Designing an antibody against CheW

The target is the CheW protein from Spirochaetales.

Target sequence: MAEQYLTFDIQNERYGILVSQVEVVLEMLPITRVPNSAPSILGVINHRGSVVPVLDLRPIFGITVQDTIMGTSIIIAEMKYANEEVPLGILADQVYEVISIPDEDIEAQPSIGKTIKESFISGIAKVQDQFVILFSLERILNVILKDQLILK

Starting antibody Fv, with heavy chain (HC) and light chain (LC) each numbered sequentially: VH: QVQLVQSGAEVRKPGASVTVSCKTSGYDILKYLMVWVRQAPGQGLEWMGVIIPKFGKEYFAQKFKGRVTLTRDTSTSTVFMELSSLRSDDTAIYYCARDNGGDDSSSGEQGMDFWGQGTLVTVSS VL: DIVMTQSPLSLPVTPGEAASISCRSSQSVLDYYGYNYLDWYLQKPGQSPQLLIYLASNRFTGVPHRFSGSGSGTEFTLKISRVEAEDVGVYYCMQQLGVPTFGQGTKVEIK

Backbone model:
């Protein structure tokens, strides 16, 4: 079987998340910063009357934050955790069209990784000679958001 | 219309605690942040901290960490600021202010757009 | 913390004159997405502060067009093209890239 993935870039790497978890892709907008938060949490935005935390995953991946990038987007995703909807924004350098990835083309990854980045990866797929690193939003929530904003 | 109404002036001795309330109306407090700013007599503005009422999560300037607690009561649309271990240099007017976070509205406005009237806290022996 | 330094600290003006207030930050308040996290507030005598300018150059709703903000990185300016009596008060810049901090304030008064 095949699932639909929204693909996007962070630096020079291609990532994907299940399109069924994506609400909308926004152009970059100013973020209300919160001080002394975890390095990956830039702050919050108000989206459709809801406060949504915004993540920049580059510091966690050990990627040096570069100068301003035109075309930066905020991917608004929703996921279920403990029977609650948990919204979050993810910064992406470039967002591409939805693609279909057959399950047989995905090399699954364990839920316990050696690095923080590996902890977020549910699988890796090769699509037309390009690797697409598939994220698990649930794993991101368990590592990042559980300790910082939502689990009180 | 948006309105922030703070509790009345307080007098305390050094070492005591004080709580200032900020009652909101005209908007849903779960959709915005609430900032606390103070102003000592004859001095400028000083940012103290912020609460995200939706999550009950608070963040502070380093100077106030350990002495300030921000809470909210969503049923009464009220935010509270408690300052403990008071010193004479804590004498100031304390303001609550709504932070209009970055949103996807057409205006895209940001900043502390509505302020309470201020609460004078006097710390004296 | 990022230190915000305003100049002048006192600015007597004649009505109808232009006024200019400088704000310098100890480090850049420009984020890597191109936003300058610098706001301007006015506190009129006996009142709470009010927002004038957000993100360096955007006038808040209802702010007269005689107010304009400019600058980037570490240097910012608030200009009032023709000062009116209602413009008296203390003007503060504030950065929100890091832990928010205000400048010392600039008192504008009619001479």
């Amino acid at each position: 079987m095949a699932e639909q993935y929204l693909t996007f870039d962070i630096q020079n790497e291609r990532y994907g998340i299940l399109v069924s978890q994506v609400e909308v892709v926004l152009e970059m907008l100013p973020i209300t910063r919160v001080p002394n938060s975890a390095p990956s949490i830039l702050g919050v935005i108000n989206h459709r009357g809801s406060v949504v935390p915004v993540l920049d995953l580059r510091p966690i991946f050990g990627i040096t934050v570069q100068d301003t990038i035109m075309g930066t987007s905020i991917i608004i995703a929703e996921m279920k955790y403990a029977n609650e909807e948990v919204p979050l924004g993810i910064l992406a350098d470039q967002v591409y069209e939805v693609i279909s990835i057959p399950d047989e083309d995905i090399e699954a990854q364990p839920s316990i990784g050696k690095t923080i980045k590996e902890s977020f990866i549910s699988g890796i797929a090769k699509v037309q000679d390009q690797f697409v690193i598939l994220f698990s939003l649930e794993r991101i929530l368990n590592v990042i958001l559980k300790d910082q904003l939502i689990l009180k | 219309q948006v309105q922030l109404v703070q509790s009345g002036a307080e007098v305390r001795k050094p070492g005591a605690s004080v709580t200032v309330s900020c009652k909101t109306s005209g908007y849903d407090i779960l959709k915005y942040l609430m900032v606390w700013v103070r102003q000592a007599p004859g001095q400028g503005l000083e940012w103290m901290g912020v609460i995200i009422p939706k999550f009950g999560k608070e963040y502070f300037a380093q100077k106030f960490k350990g002495r300030v607690t921000l809470t909210r009561d969503t049923s009464t649309s009220t935010v509270f600021m408690e300052l403990s271990s008071l010193r004479s240099d804590d004498t100031a007017i304390y303001y609550c202010a709504r932070d209009n976070g970055g949103d996807d509205s057409s205006s895209g406005e940001q900043g502390m757009d509505f302020w309470g009237q201020g609460t004078l806290v006097t710390v004296s022996s | 913390d990022i230190v915000m330094t305003q100049s002048p600290l006192s600015l007597p003006v004649t009505p109808g004159e232009a006024a200019s207030i400088s704000c310098r930050s100890s480090q850049s308040v420009l984020d890597y997405y191109g936003y300058n996290y610098l706001d301007w507030y006015l506190q009129k005598p006996g009142q709470s502060p009010q927002l004038l300018i957000y993100l360096a150059s955007n006038r808040f709703t209802g702010v007269p067009h005689r107010f304009s903000g400019s600058g980037s990185g570490t240097e910012f300016t608030l200009k009032i093209s023709r000062v009116e009596a209602e413009d008296v008060g203390v003007y503060y810049c504030m950065q929100q890239l890091g832990v928010p901090t205000f400048g010392q304030g600039t008192k504008v008064e009619i001479k």

All structures and outcomes here are computed, with each mutation judged by a model's prediction of the interface rather than by experiment.

1. What happens on mutating HC lysine 31 to valine, HC tyrosine 59 to leucine, LC tyrosine 35 to methionine and LC tyrosine 37 to phenylalanine? HC Lys31 touches target Asn46 and Gly49, and HC Tyr59 lies against target Val34, Pro35, Ser37 and Leu149. The LC tyrosines hydrogen-bond to the target backbone at Met28 and Ile31, respectively. Result: The design ranks far worse, and the model cannot place it reliably. Losing aromatic packing and hydrogen bonds together may be too much, but no single mutation can be blamed.

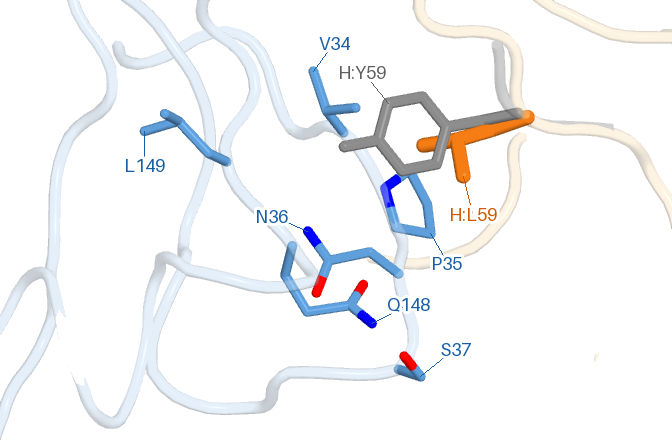
HC tyrosine 59 to leucine near target Val34, Pro35 and Ser37, with the old side chain gray, the new one orange and the target blue. Each close-up shows one of several predicted models, with close polar atoms joined by dashes; the text goes by what most predictions agree on, which may be fewer bonds.

2. How does LC tyrosine 35 to leucine fare alone? Besides its hydrogen bond, the tyrosine covers target Met28, Leu29 and Pro30. Result: It ranks far worse than the start, with no dependable binding arrangement. A branched leucine probably cannot replace a flat ring along this stretch.

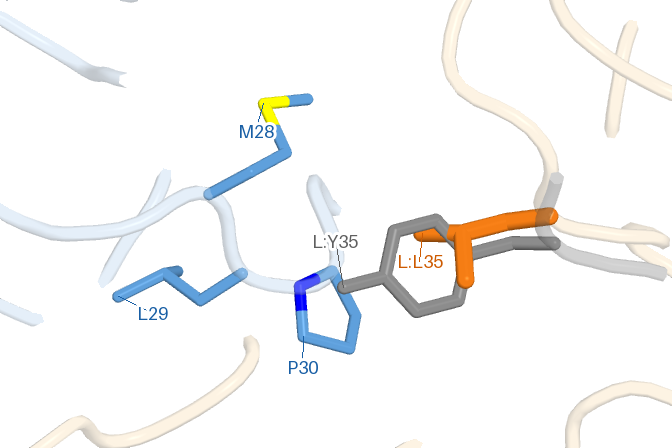
LC tyrosine 35 to leucine beside target Met28, Leu29 and Pro30.

3. What about HC glutamine 110 to aspartate? The glutamine rests against target Pro30. Result: This ranks far worse, and the predicted complex is uncertain. A negative charge may be costly beside a nonpolar proline, which cannot compensate for the water it sheds.

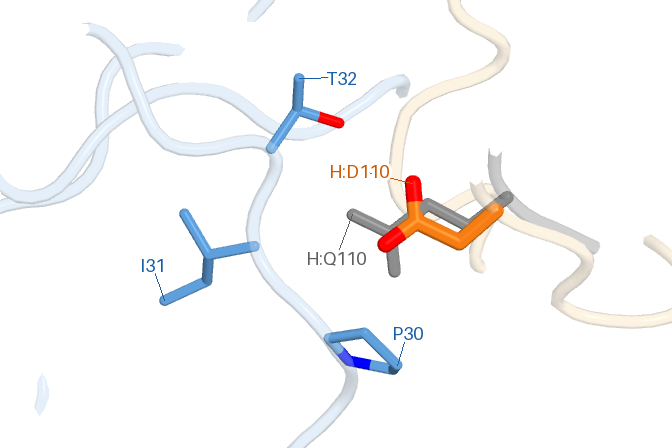
HC glutamine 110 to aspartate near target Pro30, Ile31 and Thr32.

4. What comes of pairing LC tyrosine 33 to phenylalanine with LC tyrosine 35 to leucine? LC Tyr33 contacts target Met28, Thr72 and Leu91 and hydrogen-bonds to Asp56 and Arg58, while LC Tyr35 covers target Met28 to Pro30. Result: The pair ranks far worse and yields no trustworthy complex. The leucine does this by itself in round 2, so the value of the LC Tyr33 hydroxyl stays unknown.

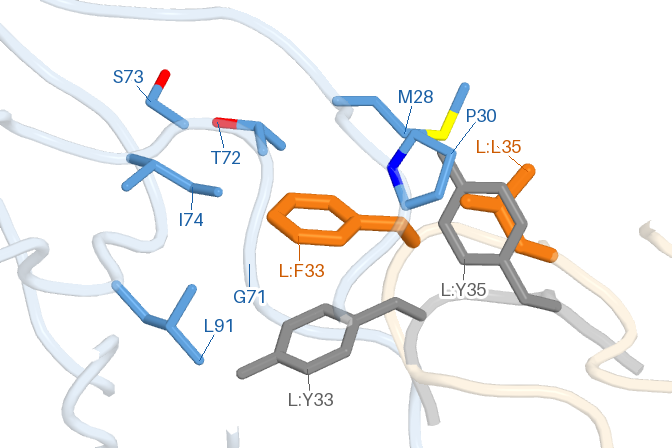
LC tyrosine 33 to phenylalanine and tyrosine 35 to leucine, with target Met28, Pro30, Thr72 and Leu91.

5. What is the effect of HC lysine 54 to tyrosine, HC aspartate 103 to isoleucine, HC aspartate 104 to tyrosine and LC tyrosine 37 to aspartate? HC Lys54 hydrogen-bonds to target Ser50 and Val51, the aspartates meet target Asn46 and His47, and LC Tyr37 touches target Ile31 and Arg33. Result: The variant ranks far worse, with no clear placement. Bulky side chains may crowd the polar turn around target Asn46, though the lost LC ring could matter as much.

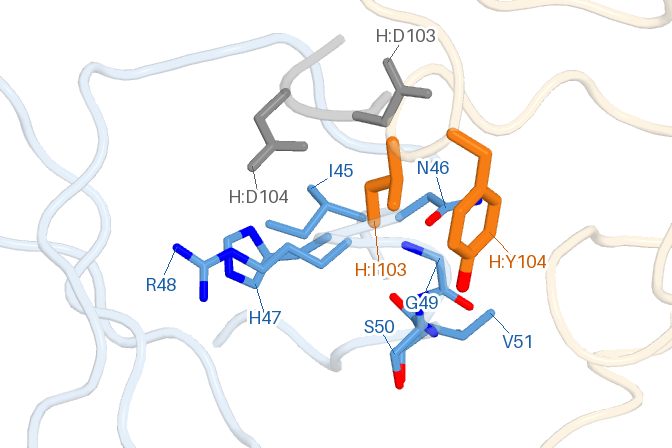
HC aspartate 104 to tyrosine and aspartate 103 to isoleucine, overlaid on the earlier design's pose near target Asn46 and His47.

6. How do HC glycine 102 to alanine and LC tyrosine 32 to aspartate fare? The glycine only grazes target Leu29, Pro30, Thr32 and Asn46. The tyrosine hydrogen-bonds to target Arg58 and Thr68 and lies along Val65 to Asp67. Result: The design ranks better and becomes the best design so far. HC Ala102 meets target Pro30 and forms a backbone hydrogen bond with Asn46, while LC Asp32 makes a salt bridge with target Arg58. Alanine may steady the CDR-H3 loop and aspartate complements the arginine's charge, but their contributions cannot be separated.

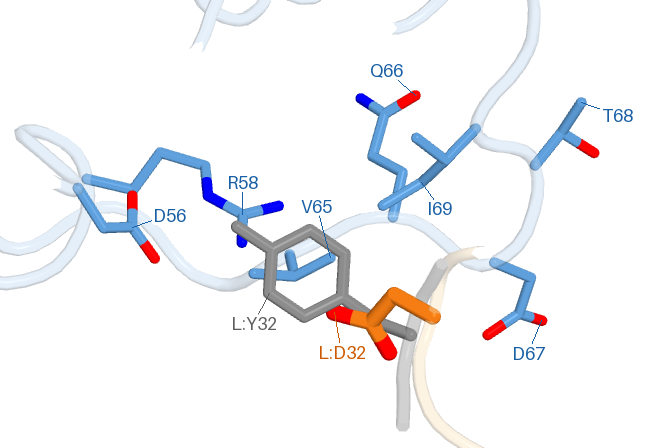
LC tyrosine 32 to aspartate near target Arg58 and Val65 to Ile69.

7. What follows from HC glutamine 110 to valine with LC leucine 55 to asparagine? The glutamine now just brushes target Pro30, and the leucine sits against it. Result: This ranks worse than the best design so far. HC Val110 reaches the proline, but LC Asn55 has no lasting contact. HC Asp104 loses its backbone bond to target Asn46, and LC Tyr35 loses its bond to target Met28 and its packing on Leu29. The pair seems to unsettle neighboring contacts.

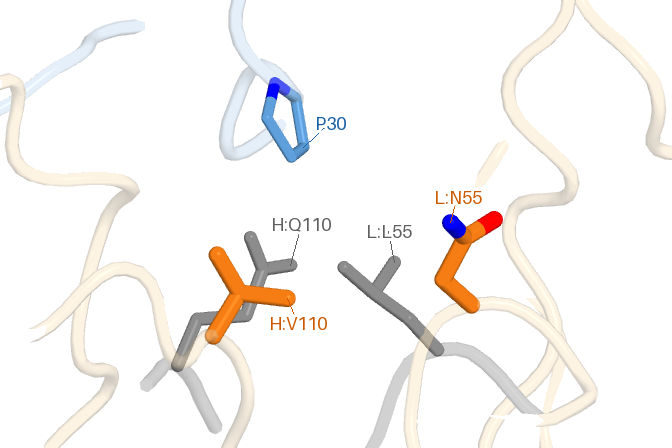
HC glutamine 110 to valine and LC leucine 55 to asparagine around target Pro30.

8. What does HC lysine 31 to serine do? In the best design so far, this lysine leans on target Gly49. Result: The serine ranks better and is carried forward. Its backbone hydrogen-bonds to target Asn46, and it also bonds to the backbone of Gly49. A short polar side chain likely fits this turn more closely than a long, flexible one.

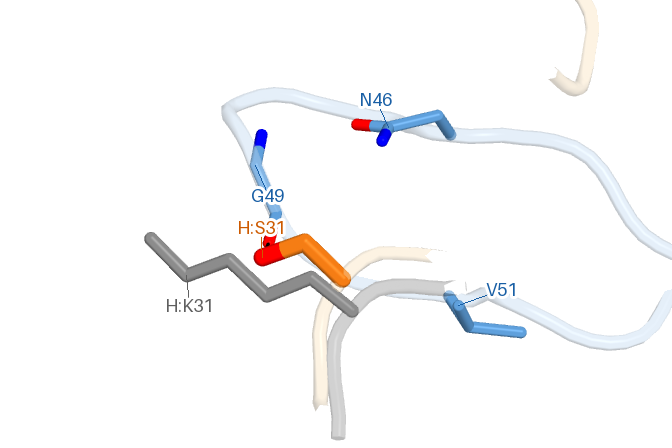
HC lysine 31 to serine beside target Asn46, Gly49 and Val51.

9. What happens with HC glycine 101 to leucine, HC glutamine 110 to glycine, LC tyrosine 35 to phenylalanine and LC glutamine 96 to serine? HC Gly101 lightly touches target Thr32 and Asn46, and the glutamines skim the target between Pro30 and Arg33. LC Tyr35 bonds to target Met28 and covers Leu29 and Pro30. Result: The combination ranks better, and all four mutations are kept. HC Leu101 nestles against target Thr32, Val44, Ile45, Asn46 and Val51, plausibly filling vacant, partly hydrophobic space. LC Phe35 covers target Met28 to Pro30, suggesting the ring matters more than the hydroxyl. HC Gly110 and LC Ser96 make little or no contact, while LC Asp32 gains a backbone bond to target Ile69. The credit belongs to the set.

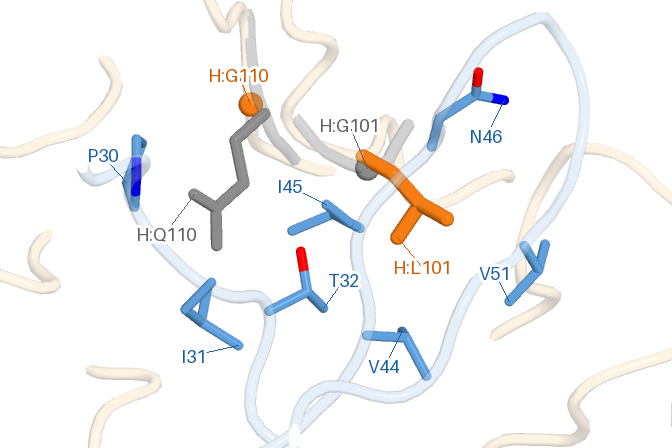
HC glycine 101 to leucine and glutamine 110 to glycine, with target Pro30, Thr32, Val44, Asn46 and Val51.

10. How about HC leucine 30 to phenylalanine, HC lysine 54 to glutamate, LC aspartate 32 to serine and LC valine 99 to leucine? HC Leu30 grazes target Val51, and HC Lys54 bonds to target Ser50 and Val51. LC Asp32 engages target Arg58 and Ile69, and LC Val99 touches target Pro35. Result: The ranking is about level, so the round 9 design stays. The Ser50 bond and Arg58 salt bridge disappear, but the Val51, Ile69 and Pro35 contacts persist. Either the lost bonds matter little, or new packing by HC Ile52 and Phe55 on target Val51 offsets them.

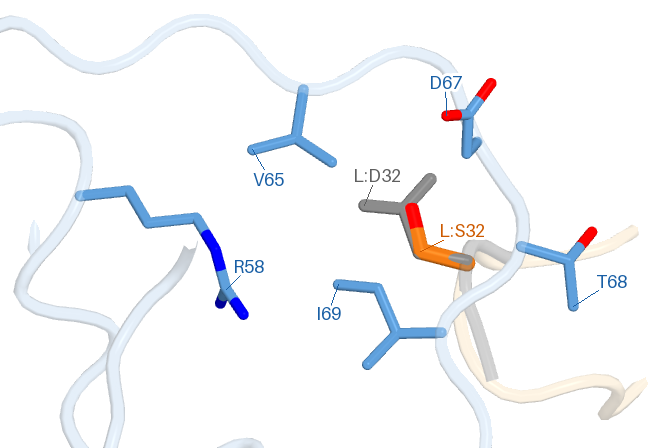
LC aspartate 32 to serine near target Arg58 and Ile69.

11. What comes of HC tyrosine 59 to leucine, LC tyrosine 33 to leucine, LC tyrosine 37 to isoleucine and LC serine 96 to arginine? HC Tyr59 spans target Val34 to Ser37. LC Tyr33 touches target Met28, Ile69, Thr72 and Leu91 and bonds to Arg58. LC Tyr37 engages target Ile31 and Arg33, which LC Ser96 also grazes. Result: The design ranks worse. HC Leu59 retains only target Val34, LC Leu33 touches target Met28 and Ile31, and LC Ile37 loses steady contact. The aliphatic replacements probably lack the tyrosines' reach, and LC Asp32 now sits near the like charge of target Asp56.

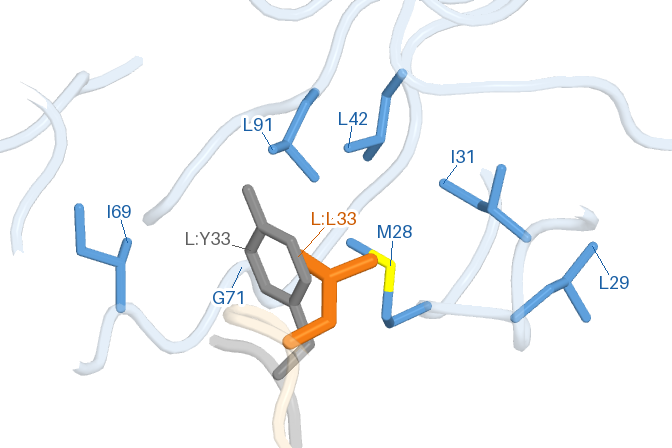
LC tyrosine 33 to leucine among target Met28, Ile31, Ile69 and Leu91.

12. What do HC tyrosine 32 to methionine and HC aspartate 104 to histidine do? The tyrosine skims target Val51, while the aspartate touches target Leu26 and hydrogen-bonds to His47. Result: The ranking is essentially unchanged, and neither is adopted. HC Met32 stays peripheral, and HC His104 keeps the Leu26 contact without the His47 bond. HC Ser31 also loses its bond to target Gly49, so neither bond appears essential.

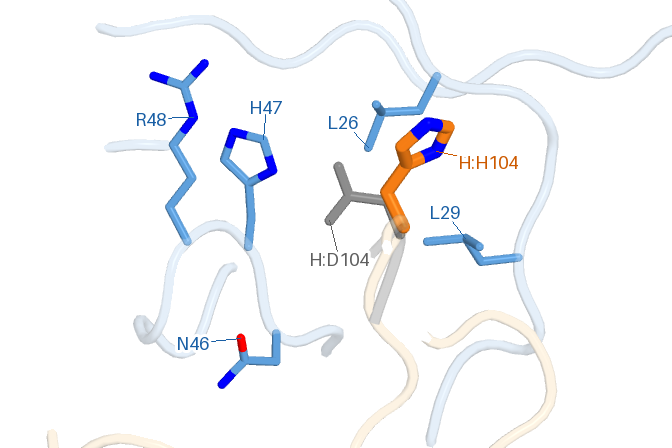
HC aspartate 104 to histidine near target Leu26 and His47.

13. What about HC leucine 33 to aspartate with HC alanine 102 to valine? The leucine contacts target Val44, and the alanine touches target Pro30 and bonds to the Asn46 backbone. Result: This ranks far worse, leaving the model unsure where the antibody sits. Burying a charge against Val44 could be responsible, as could crowding from the branched HC Val102.

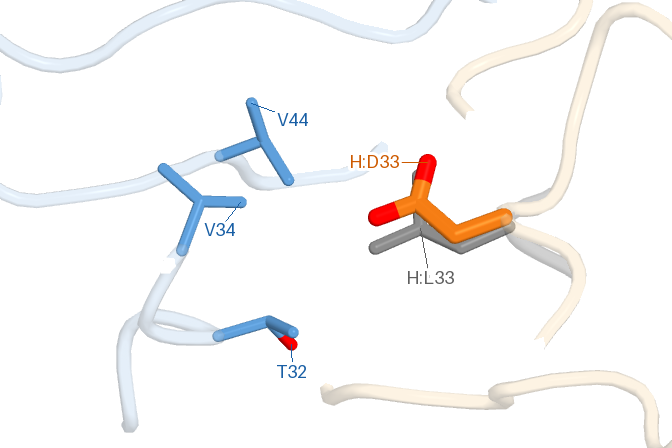
HC leucine 33 to aspartate, overlaid on the earlier design's pose near target Thr32, Val34 and Val44.

14. What is the effect of HC glycine 108 to proline, LC tyrosine 33 to asparagine, LC tyrosine 37 to arginine and LC valine 99 to aspartate? The glycine has no regular contact. LC Tyr33 reaches from target Met28 to Arg58 and Leu91, LC Tyr37 meets target Ile31 and Arg33, and LC Val99 rests on target Pro35. Result: The variant ranks worse. LC Asn33 keeps only target Met28, and LC Asp99 hardly reaches target Pro35. LC Arg37 preserves the bond to target Ile31 but brings positive charge near Arg33, and LC Asp32 loses its bond to target Ile69. Thinner packing and repulsion are plausible causes.

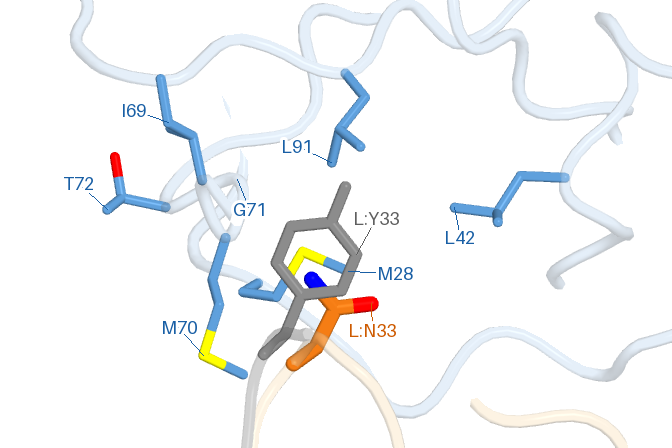
LC tyrosine 33 to asparagine among target Met28, Ile69, Thr72 and Leu91.

15. How does LC valine 99 to threonine fare? The valine lies against target Pro35. Result: It ranks about the same, and the best design so far is retained. Threonine keeps the contact, likely because its shape resembles valine's. A new bond from HC Lys57 to the backbone of target Gln148 brings no evident gain.

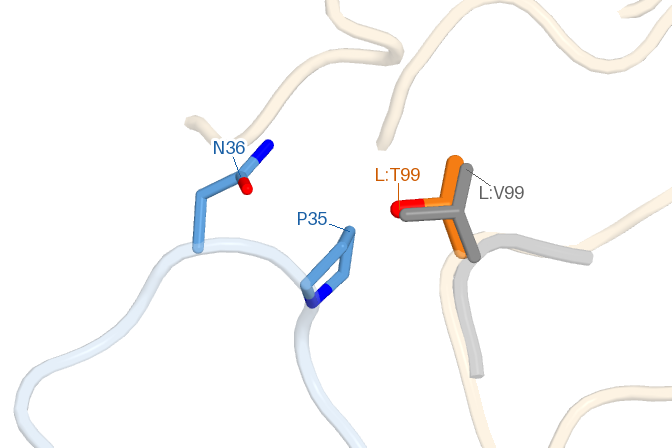
LC valine 99 to threonine beside target Pro35 and Asn36.

16. What follows from HC phenylalanine 55 to histidine, LC aspartate 32 to proline, LC tyrosine 37 to glycine and LC serine 96 to asparagine? HC Phe55 lies on target Pro53 and Ile150, and LC Asp32 bonds to target Arg58 and Ile69. LC Tyr37 meets target Ile31 and Arg33, with LC Ser96 skimming the latter. Result: The design ranks far worse. All four new residues make only faint contact or none. LC Tyr33 loses its hold on target Arg58 and Ile69, and HC Lys54 its bond to target Val51. Proline, lacking a backbone NH, may distort CDR-L1, compounding the lost aromatic packing.

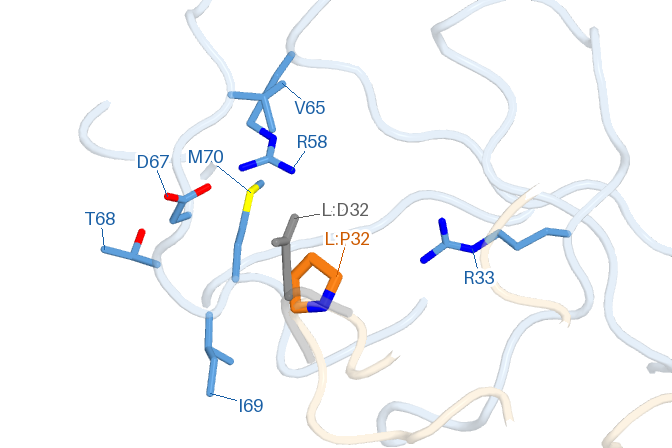
LC aspartate 32 to proline near target Arg58, Thr68 and Ile69.

The best design overall comes from round 9, includes the mutations of rounds 6 and 8, and ranks far better than the start.

Final sequence: VH: QVQLVQSGAEVRKPGASVTVSCKTSGYDILSYLMVWVRQAPGQGLEWMGVIIPKFGKEYFAQKFKGRVTLTRDTSTSTVFMELSSLRSDDTAIYYCARDNLADDSSSGEGGMDFWGQGTLVTVSS VL: DIVMTQSPLSLPVTPGEAASISCRSSQSVLDDYGFNYLDWYLQKPGQSPQLLIYLASNRFTGVPHRFSGSGSGTEFTLKISRVEAEDVGVYYCMQSLGVPTFGQGTKVEIK

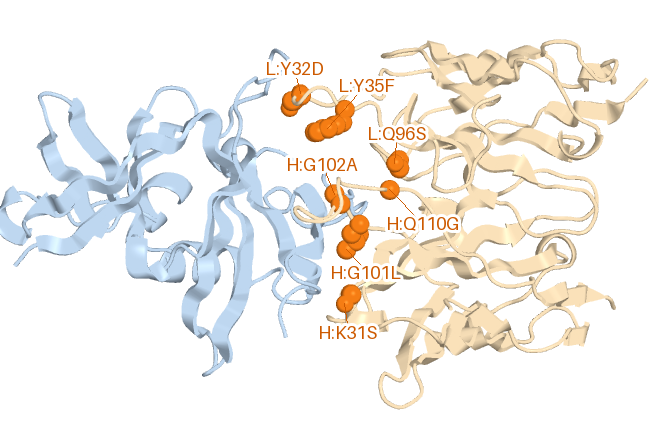
The final complex, with the target pale blue, the binder pale orange and side chains that differ from the start as orange spheres.

What does this target want from a binder? Along target Met28 to Ser37, the predictions favor aromatic rings: phenylalanine or tyrosine at LC 35, and tyrosines at LC 33, LC 37 and HC 59, although those tyrosines are only ever changed alongside other residues. Around target Val44 to Val51, they favor a small polar serine at HC 31 and, on evidence from combined mutations, leucines at HC 33 and 101 and alanine at HC 102.

The best predicted interface also pairs aspartates at LC 31 and 32 with target Arg33 and Arg58, though the latter salt bridge looks negotiable. HC Phe55 covers target Pro53 and Ile150, and LC Leu55 meets target Pro30. HC 54, HC 104 and LC 99 tolerate some substitutions.

The clearest things to avoid are leucine at LC 35 and aspartate at HC 110, each of which ranks far worse alone. More tentatively, the predictions disfavor charge against target Val44, positive charge beside target Arg33, proline at LC 32 and stripping the rings from CDR-L1 positions 33 and 37.